The binder covered a surface where a short helix of the target lay beside a set of strands, exposing nonpolar side chains bordered by acidic ones. The target was a DUF952 domain-containing protein from Parachlamydiaceae, possibly a single domain of it, and the binder was a helical miniprotein of 88 residues. All interfaces were modelled and all effects on binding predicted from those models; nothing was measured.

Target: MREESACPAYLYKIVSPESWGESLLRNQFVPSAPDTDFIHLATAAQLPQIVQKFWSNQDHIILKLLSNKLTGRLVYEANPGGTNKYYHLYEGSIPLEAVVDITVHAISP

Starting binder: SEDDDMSDEEFEERLEELKEEIRELAKETGEDADVALKNLEEMLNDEELRILLRKIIKFFAFMQRRARRGARKGFRGLRRLFRFLLRR

Predicted complex (target, then binder):
């Protein structure tokens, strides 16, 4: 477990509106398709690049998470084939109590 | 931007609608409306949770607008919020 001062207090997850709605219905975070082995999380500084690369033409919801309420292991490491490091959550979950803010990003009417 | 347009008066109106929906759904399902209403009041008494609840209500309004092209039931978002409140 990393020291608290090394791990940001907040981490972020970008989800589709449908996935967030389903998570609320189930009271359980619904992982995205790439989150099969671990959950991909971002820092605030990483959000613009992720949005531009993967969400530029899609409505999306940005979830702000209290990192200290996540379960499992947080590992700061590069994605396969990449050099930039991201937080990966292994063997855990995002309890909906960890969600402290949501922001709706609508691309078109 | 579009999610910060809800006035305090509109928010209060939606809260009263939510409370009534909770009571109606509890009658339909046999679930305890008092638990969900208590959880709602606890969220309203905490400044950060009140802000989060307001944003969740705005999200359901957004989903209703998004679905209006083919959606038949614009208020199914309140059922989702009710289940969230029951389990919180």
């Amino acid at each position: 477990m990393r020291e608290e001062s090394a791990c940001p207090a907040y981490l972020y997850k970008i989800v589709s509106p449908e996935s967030w709605g389903e998570s609320l219905l189930r009271n359980q975070f619904v992982p995205s398709a790439p989150d099969t082995d671990f959950i991909h999380l971002a820092t605030a500084a990483q959000l613009p690049q992720i949005v531009q690369k993967f969400w530029s033409n899609q409505d999306h919801i940005i979830l702000k998470l209290l990192s200290n309420k996540l379960t499992g292991r947080l590992v700061y490491e590069a994605n396969p084939g990449g050099t930039n490091k991201y937080y990966h959550l292994y063997e855990g979950s995002i309890p909906l109590e960890a969600v402290v803010d949501i922001t709706v990003h609508a691309i078109s009417p | 931007s579009e999610d910060d347009d809800m006035s305090d008066e509109e928010f209060e109106e939606r809260l009263e609608e939510l409370k009534e929906e909770i009571r109606e759904l509890a009658k339909e399902t046999g679930e305890d409306a008092d638990v969900a209403l208590k959880n709602l009041e606890e969220m309203l008494n905490d400044e950060e949770l009140r802000i989060l609840l307001r944003k969740i209500i705005k999200f359901f309004a957004f989903m209703q607008r998004r679905a209006r092209r083919g959606a038949r039931k614009g208020f199914r978002g309140l059922r989702r919020l009710f289940r969230f409140l029951l389990r919180r």

The binder's third helix supplied most of the contacts, reaching target Pro17 through Leu24 on one side and Val100 through Ala106 on the other. Its fourth helix lay against target Gly21 and Leu25. Each variant was made from the incumbent, the best design up to that point.

## Variant 1

D3G+F59K+R66H+R80P replaced Phe59, nestled among target Pro17, Trp20, Leu24 and Ile61; Arg66, paired with target Glu18 and Asp59; and Arg80, hydrogen-bonded to target Gly21. Binder Asp3 had no lasting partner. Versus the incumbent, the variant was predicted to bind far worse. No reliable pose emerged, perhaps because of a charge in a nonpolar site or a proline within a helix.

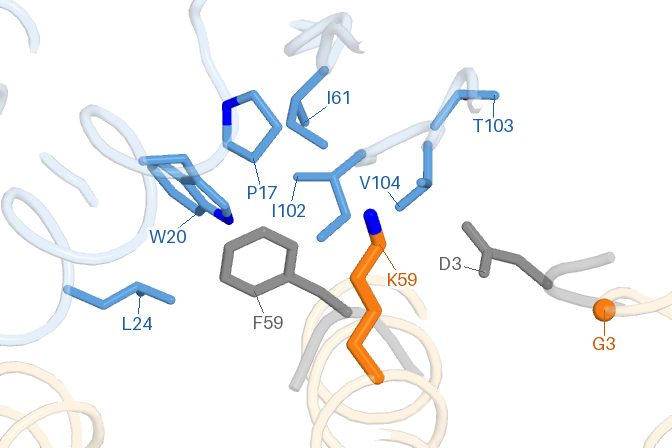
F59K and D3G overlaid on the earlier pose near target Trp20, Leu24 and Val104, with old side chains gray, new ones orange and target residues blue. Here and below, any dashes link polar atoms that lie close in one sampled model; some don't hold up in repeat predictions, and the text doesn't count them.

## Variant 2

D3S+L52F+F62L+R80K changed binder Asp3 and Arg80 again, along with Leu52, on target Val100 and Asp101, and Phe62, on target Pro17, Asp59, Val104 and Ala106. In this binder, the mutations greatly reduced predicted binding. The complex could not be modelled confidently, though leucine may have covered too little of the ring's former site.

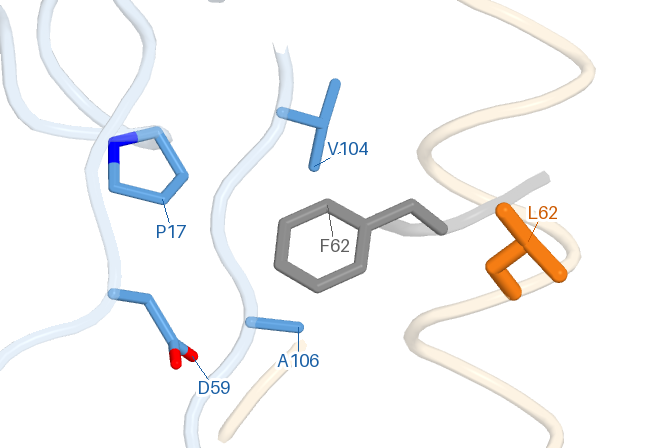
F62L among target Pro17, Asp59, Val104 and Ala106.

## Variant 3

In L52R+A71N+L78I+R83L, only Leu52 had been well packed against the target; Arg83 had grazed target Leu25. The variant was expected to bind the target far worse, and its placement was uncertain. Replacing a nonpolar contact with a charged side chain was a plausible cause.

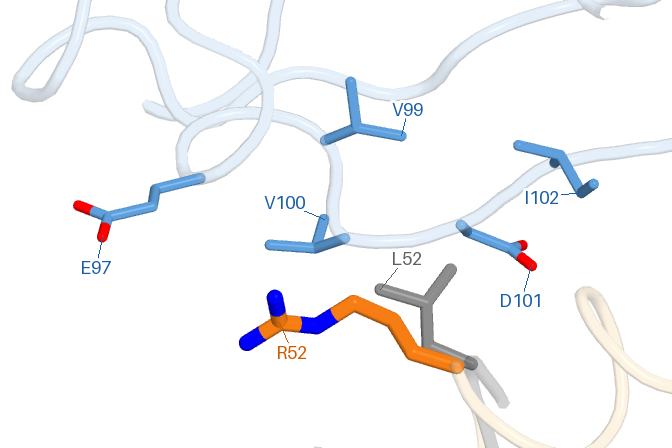
L52R overlaid on the earlier pose near target Val100 and Asp101.

## Variant 4

L40A+M63Q+R83Q altered Met63, which rested on target Pro17, the peripheral Arg83, and Leu40, away from the interface. The variant lost much of its predicted affinity and had no dependable pose. Glutamine may have suited the proline ring poorly, or alanine may have loosened the binder's own fold.

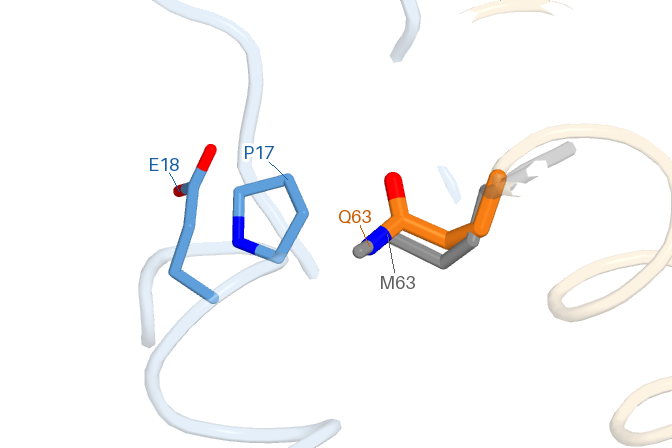
M63Q beside target Pro17 and Glu18.

## Variant 5

L52I+K55Y+R88H removed the salt bridge from Lys55 to target Asp101, reshaped neighbouring Leu52 and replaced Arg88, which brushed target Glu97. Against the incumbent, computed binding was far worse. Without a trustworthy pose, crowding by the tyrosine remained a conjecture.

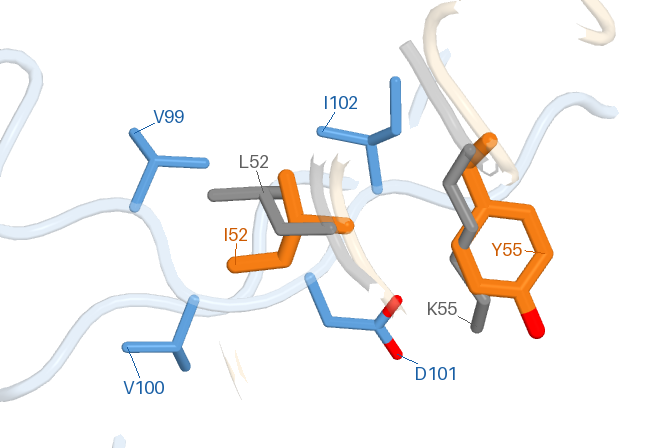
K55Y and L52I overlaid on the earlier pose along target Val99 to Ile102.

## Variant 6

K55A+F62Y+R80D changed Lys55, on target Asp101 and Ile102; Phe62, beside target Asp59; and Arg80, on target Gly21 and Leu25. Together the mutations greatly boosted predicted binding, and this design became the incumbent.

Binder Tyr62 kept the ring's packing and added a hydrogen bond to target Asp59, while Ala55 and Asp80 retained their predecessors' packing partners. The pose shifted: binder Glu48 paired with target Lys69, Ile51 met target Val100, and Leu52 moved to target Leu96. The hydroxyl and a closer fit around alanine may both have helped, but no mutation was tested alone.

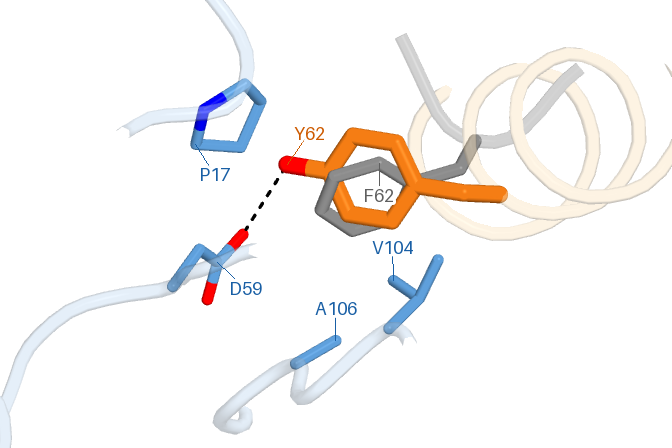
F62Y among target Pro17, Asp59, Val104 and Ala106.

## Variant 7

A55L+I56A+Y62K replaced the newly installed Ala55 and Tyr62 and shortened Ile56, which touched target Leu24. The variant was predicted to bind the target far worse. No convincing pose was found; lost aromatic packing, lost aliphatic packing and added bulk were all possible causes.

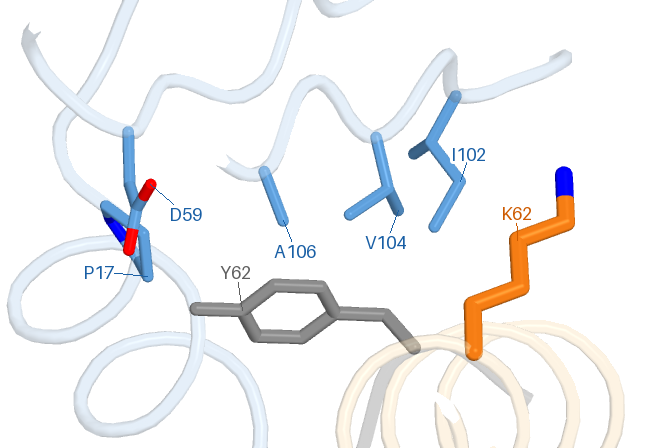
Y62K near target Pro17, Asp59 and Val104.

## Variant 8

D3N+L49E+Q64L+R87N affected Leu49, on target Glu97, and Arg87, which skimmed target Leu25; binder Asp3 and Gln64 had no regular partners. The variant gained predicted affinity, and all four mutations were carried forward.

None of the new residues held a steady contact. Elsewhere, binder Lys73 formed a salt bridge with target Glu18, while binder Phe75 left target Pro17 and Glu18. These changes did not clearly explain the gain.

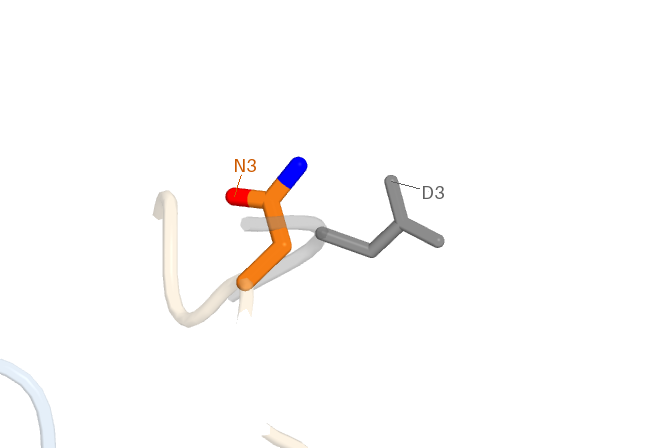
D3N on the binder, with no target residue near enough to draw.

## Variant 9

D4N+E48I+D80E+R88L replaced Glu48, paired with target Lys69, and Arg88, bonded to target Asn27 and Glu97. Binder Asp80 sat on target Gly21 and Leu25, and Asp4 grazed a target strand. Versus the incumbent, the variant was predicted to bind about equally well, and it was not kept.

Binder Glu80 packed as before and Asn4 settled on target Thr103 and Val104. The lost salt bridges were apparently either dispensable or compensated.

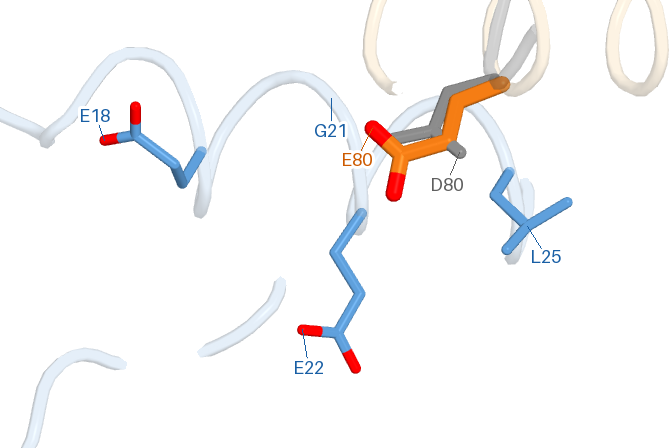
D80E beside target Gly21, Glu22 and Leu25.

## Variant 10

Y62W+L81F+R88M enlarged Tyr62, the partner of target Asp59, and Leu81, at the fringe of target Leu24, and again removed Arg88. These mutations sharply reduced computed binding and left the pose unresolved. An indole may have been too large for the tyrosine's site, and it lacked the hydroxyl.

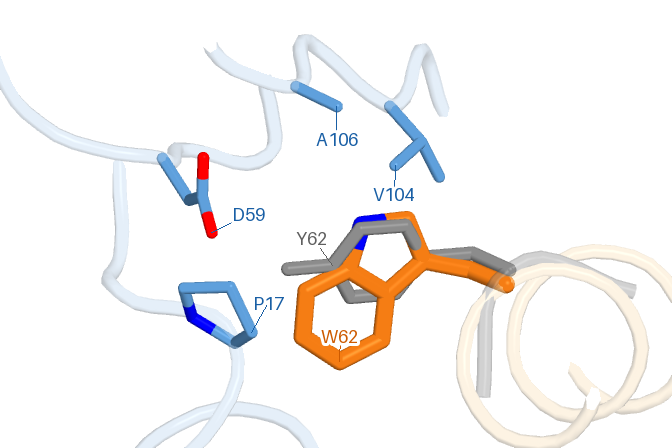
Y62W among target Pro17, Asp59, Val104 and Ala106.

## Variant 11

L52K+K58R+Y62K changed Tyr62 together with Leu52, on target Leu96 and Val99, and Lys58, bonded to target Asp101 and the Ile102 backbone. The variant was expected to bind the target far worse. It could not be placed reliably, plausibly because lysines now occupied sites suited to uncharged packing.

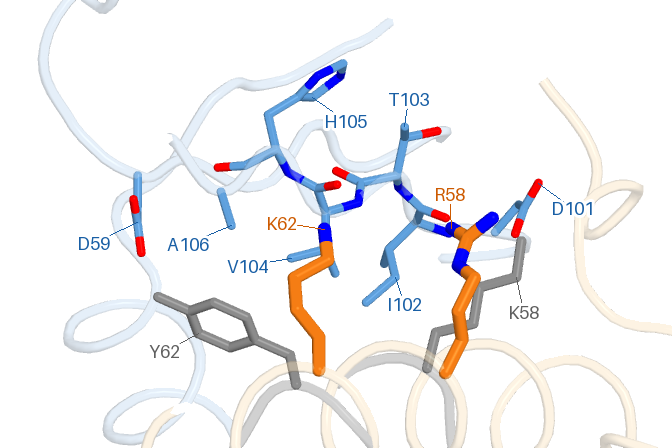
Y62K and K58R overlaid on the earlier pose near target Asp59, Asp101 and Val104.

## Variant 12

A55L+F84S+R88Y altered Ala55, on target Asp101 and Ile102; Phe84, on target Leu24; and the terminal Arg88. The variant suffered a large loss of predicted affinity.

Binder Leu55 additionally reached target Trp20 and Val99, but Leu52 lost target Leu96 and Lys73 lost target Glu18. Binder Ser84 touched target Leu25 instead, and Tyr88 found no partner. Leucine may have wedged the helix outward, although losing the phenylalanine could also have mattered.

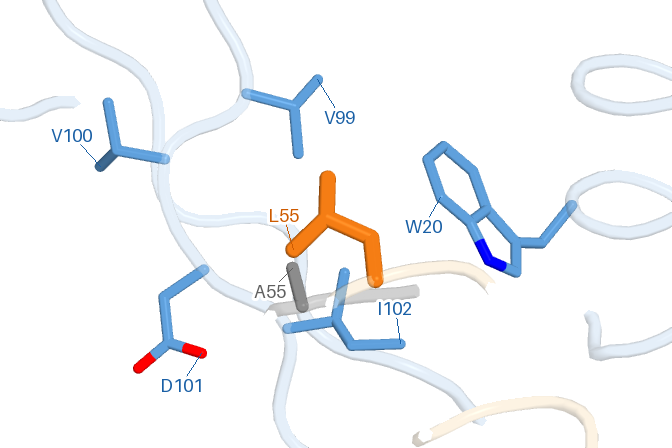
A55L near target Trp20, Val99, Asp101 and Ile102.

## Variant 13

A55E+K58R+F84L changed Ala55 and Lys58, both facing target Asp101, and Phe84, on target Leu24. Relative to the incumbent, predicted binding was far worse. No firm pose was available, but glutamate would probably have brought both bulk and repulsion to the target aspartate.

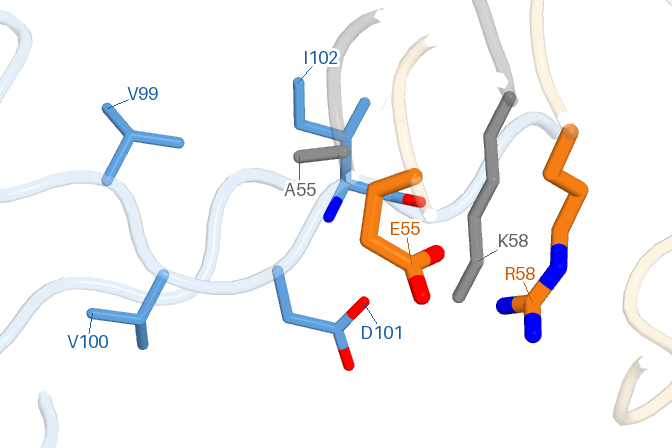
A55E and K58R along target Val99 to Ile102.

## Variant 14

E2Q+A55V+L81Y replaced Glu2, on target His105; Ala55, against the target strand; and Leu81, near target Leu24. In this binder, the combination strongly reduced modelled binding.

Binder Gln2 made a backbone hydrogen bond to target His105, Val55 reached target Trp20, and Tyr81 met target Gly21 and Leu25. Yet binder Leu52, Ile56 and Lys73 all lost packing. The resemblance to variant 12 suggested that even modest bulk at binder position 55 disturbed the fit.

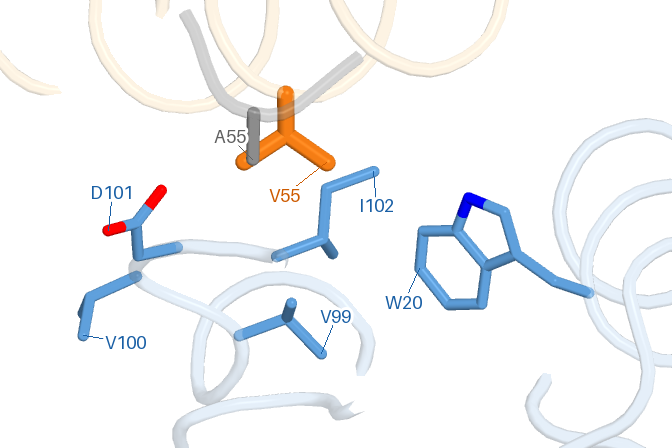
A55V near target Trp20, Asp101 and Ile102.

## Variant 15

E48M+I51L+R69F changed Glu48, paired with target Lys69; Ile51, on target Val100; and Arg69, hydrogen-bonded to the backbone of target Pro109. The variant was computed to bind the target far worse.

Binder Leu51 and Phe69 preserved the packing, but Met48 made only glancing contacts. Lost polar bonds at both ends of the helix may have outweighed a new one from binder Arg66 to target Ile107, although variant 9 had tolerated losing Glu48.

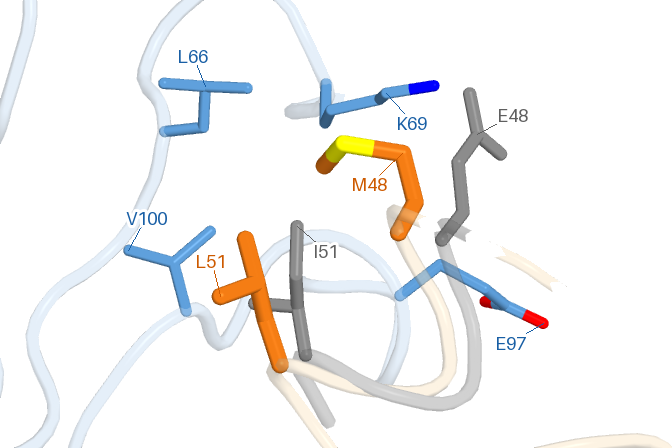
I51L and E48M near target Lys69, Glu97 and Val100.

## Variant 16

E2L+K58L+D80E replaced Glu2, on target His105; Lys58, bonded to target Asp101 and Ile102; and Asp80, on the target helix. The variant lost a great deal of predicted affinity.

Binder Leu58 still touched target Ile102 but could not make the lysine's polar bonds. Binder Leu2 merely brushed the target, and Arg88 released target Asn27. Since D80E had appeared in a neutral variant, K58L was the likeliest cause.

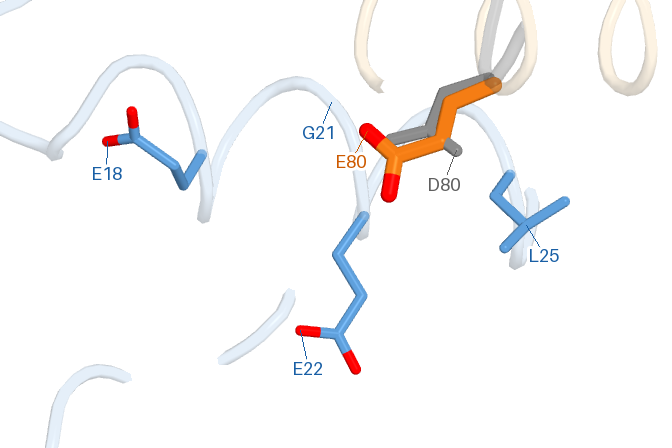
D80E beside target Gly21, Glu22 and Leu25.

## Variant 17

E48K+Y62R+R83M reversed the charge facing target Lys69, replaced the tyrosine bonded to target Asp59, and changed Arg83, on target Leu25. Versus the incumbent, it was predicted to bind far worse. The pose was indeterminate; charge repulsion and loss of the ring were both credible reasons.

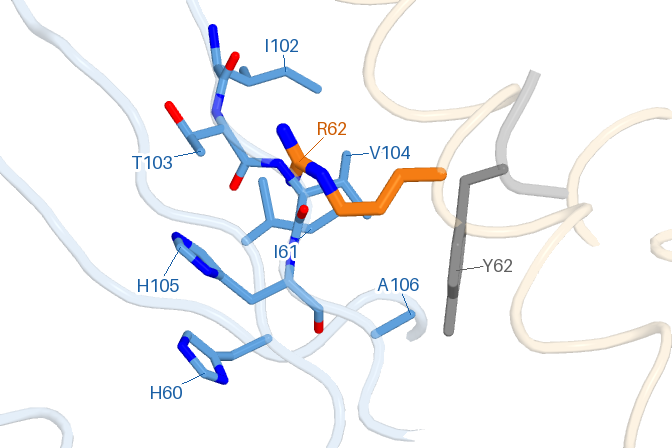
Y62R overlaid on the earlier pose near target Ile61, Val104 and Ala106.

## Variant 18

A71D+R76E+L81I changed Ala71 and Arg76, neither in steady contact, and Leu81, which grazed target Leu24. The mutations boosted predicted binding and were kept.

Binder Ile81 still only grazed target Leu24, the new acidic residues found no partners, and binder Lys73 lost its salt bridge to target Glu18. The contacts did not account for the improvement.

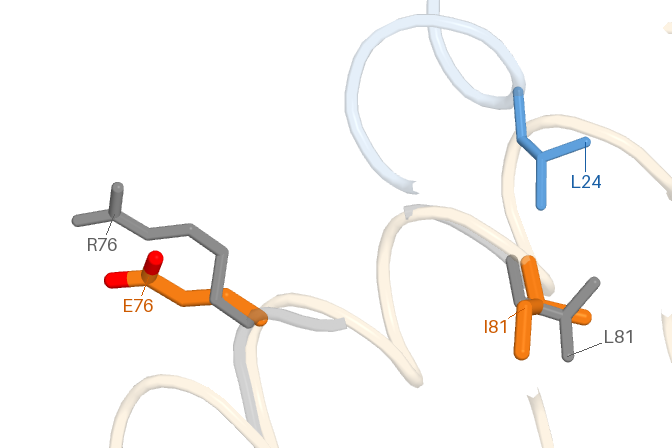
L81I and R76E with target Leu24.

## The resulting design

Variant 18 was the best overall, with a confidently modelled interface and far better predicted binding than the start. It combined K55A+F62Y+R80D, D3N+L49E+Q64L+R87N and A71D+R76E+L81I.

Final binder: SENDDMSDEEFEERLEELKEEIRELAKETGEDADVALKNLEEMLNDEEERILLRAIIKFFAYMLRRARRGDRKGFEGLRDIFRFLLNR

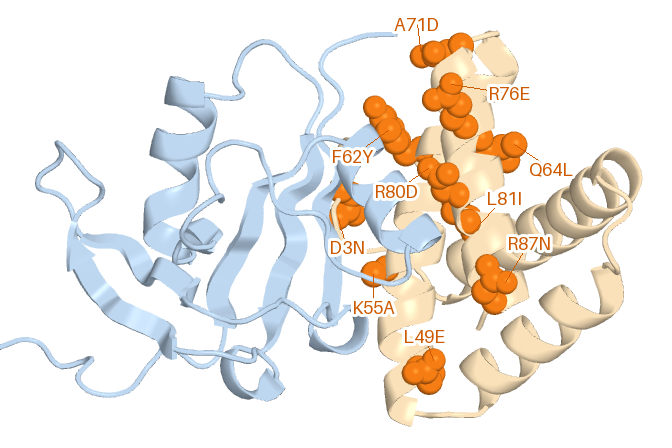
The final complex, with the target pale blue, the binder pale orange and side chains that differ from the start as orange spheres.

Because mutations always came in groups, the preferences of single positions remained inferences. The predictions favored an aromatic centre on the binder's third helix: Phe59 against target Pro17, Trp20, Gly21, Leu24 and Ile61, and Tyr62 packed on target Pro17, Val104 and Ala106 while bonding to Asp59. Along the target strand they favored a small Ala55, with Lys58 supplying the charge opposite target Asp101.

Nonpolar binder residues surrounded this centre, with Ile51 on target Val100, Leu52 on target Leu96, Met63 on target Pro17, and Ile56 and Phe84 on target Leu24. At the rim, binder Glu48 and Arg66 paired with target Lys69 and Glu18, and binder position 80 appeared to accept either acidic residue.

The predictions disfavored combinations that put charge at binder positions 52 or 59, enlarged Ala55, or replaced Lys58 or Tyr62, even with related side chains. They favored preserving the close fit of the helix over reaching additional target residues with larger side chains.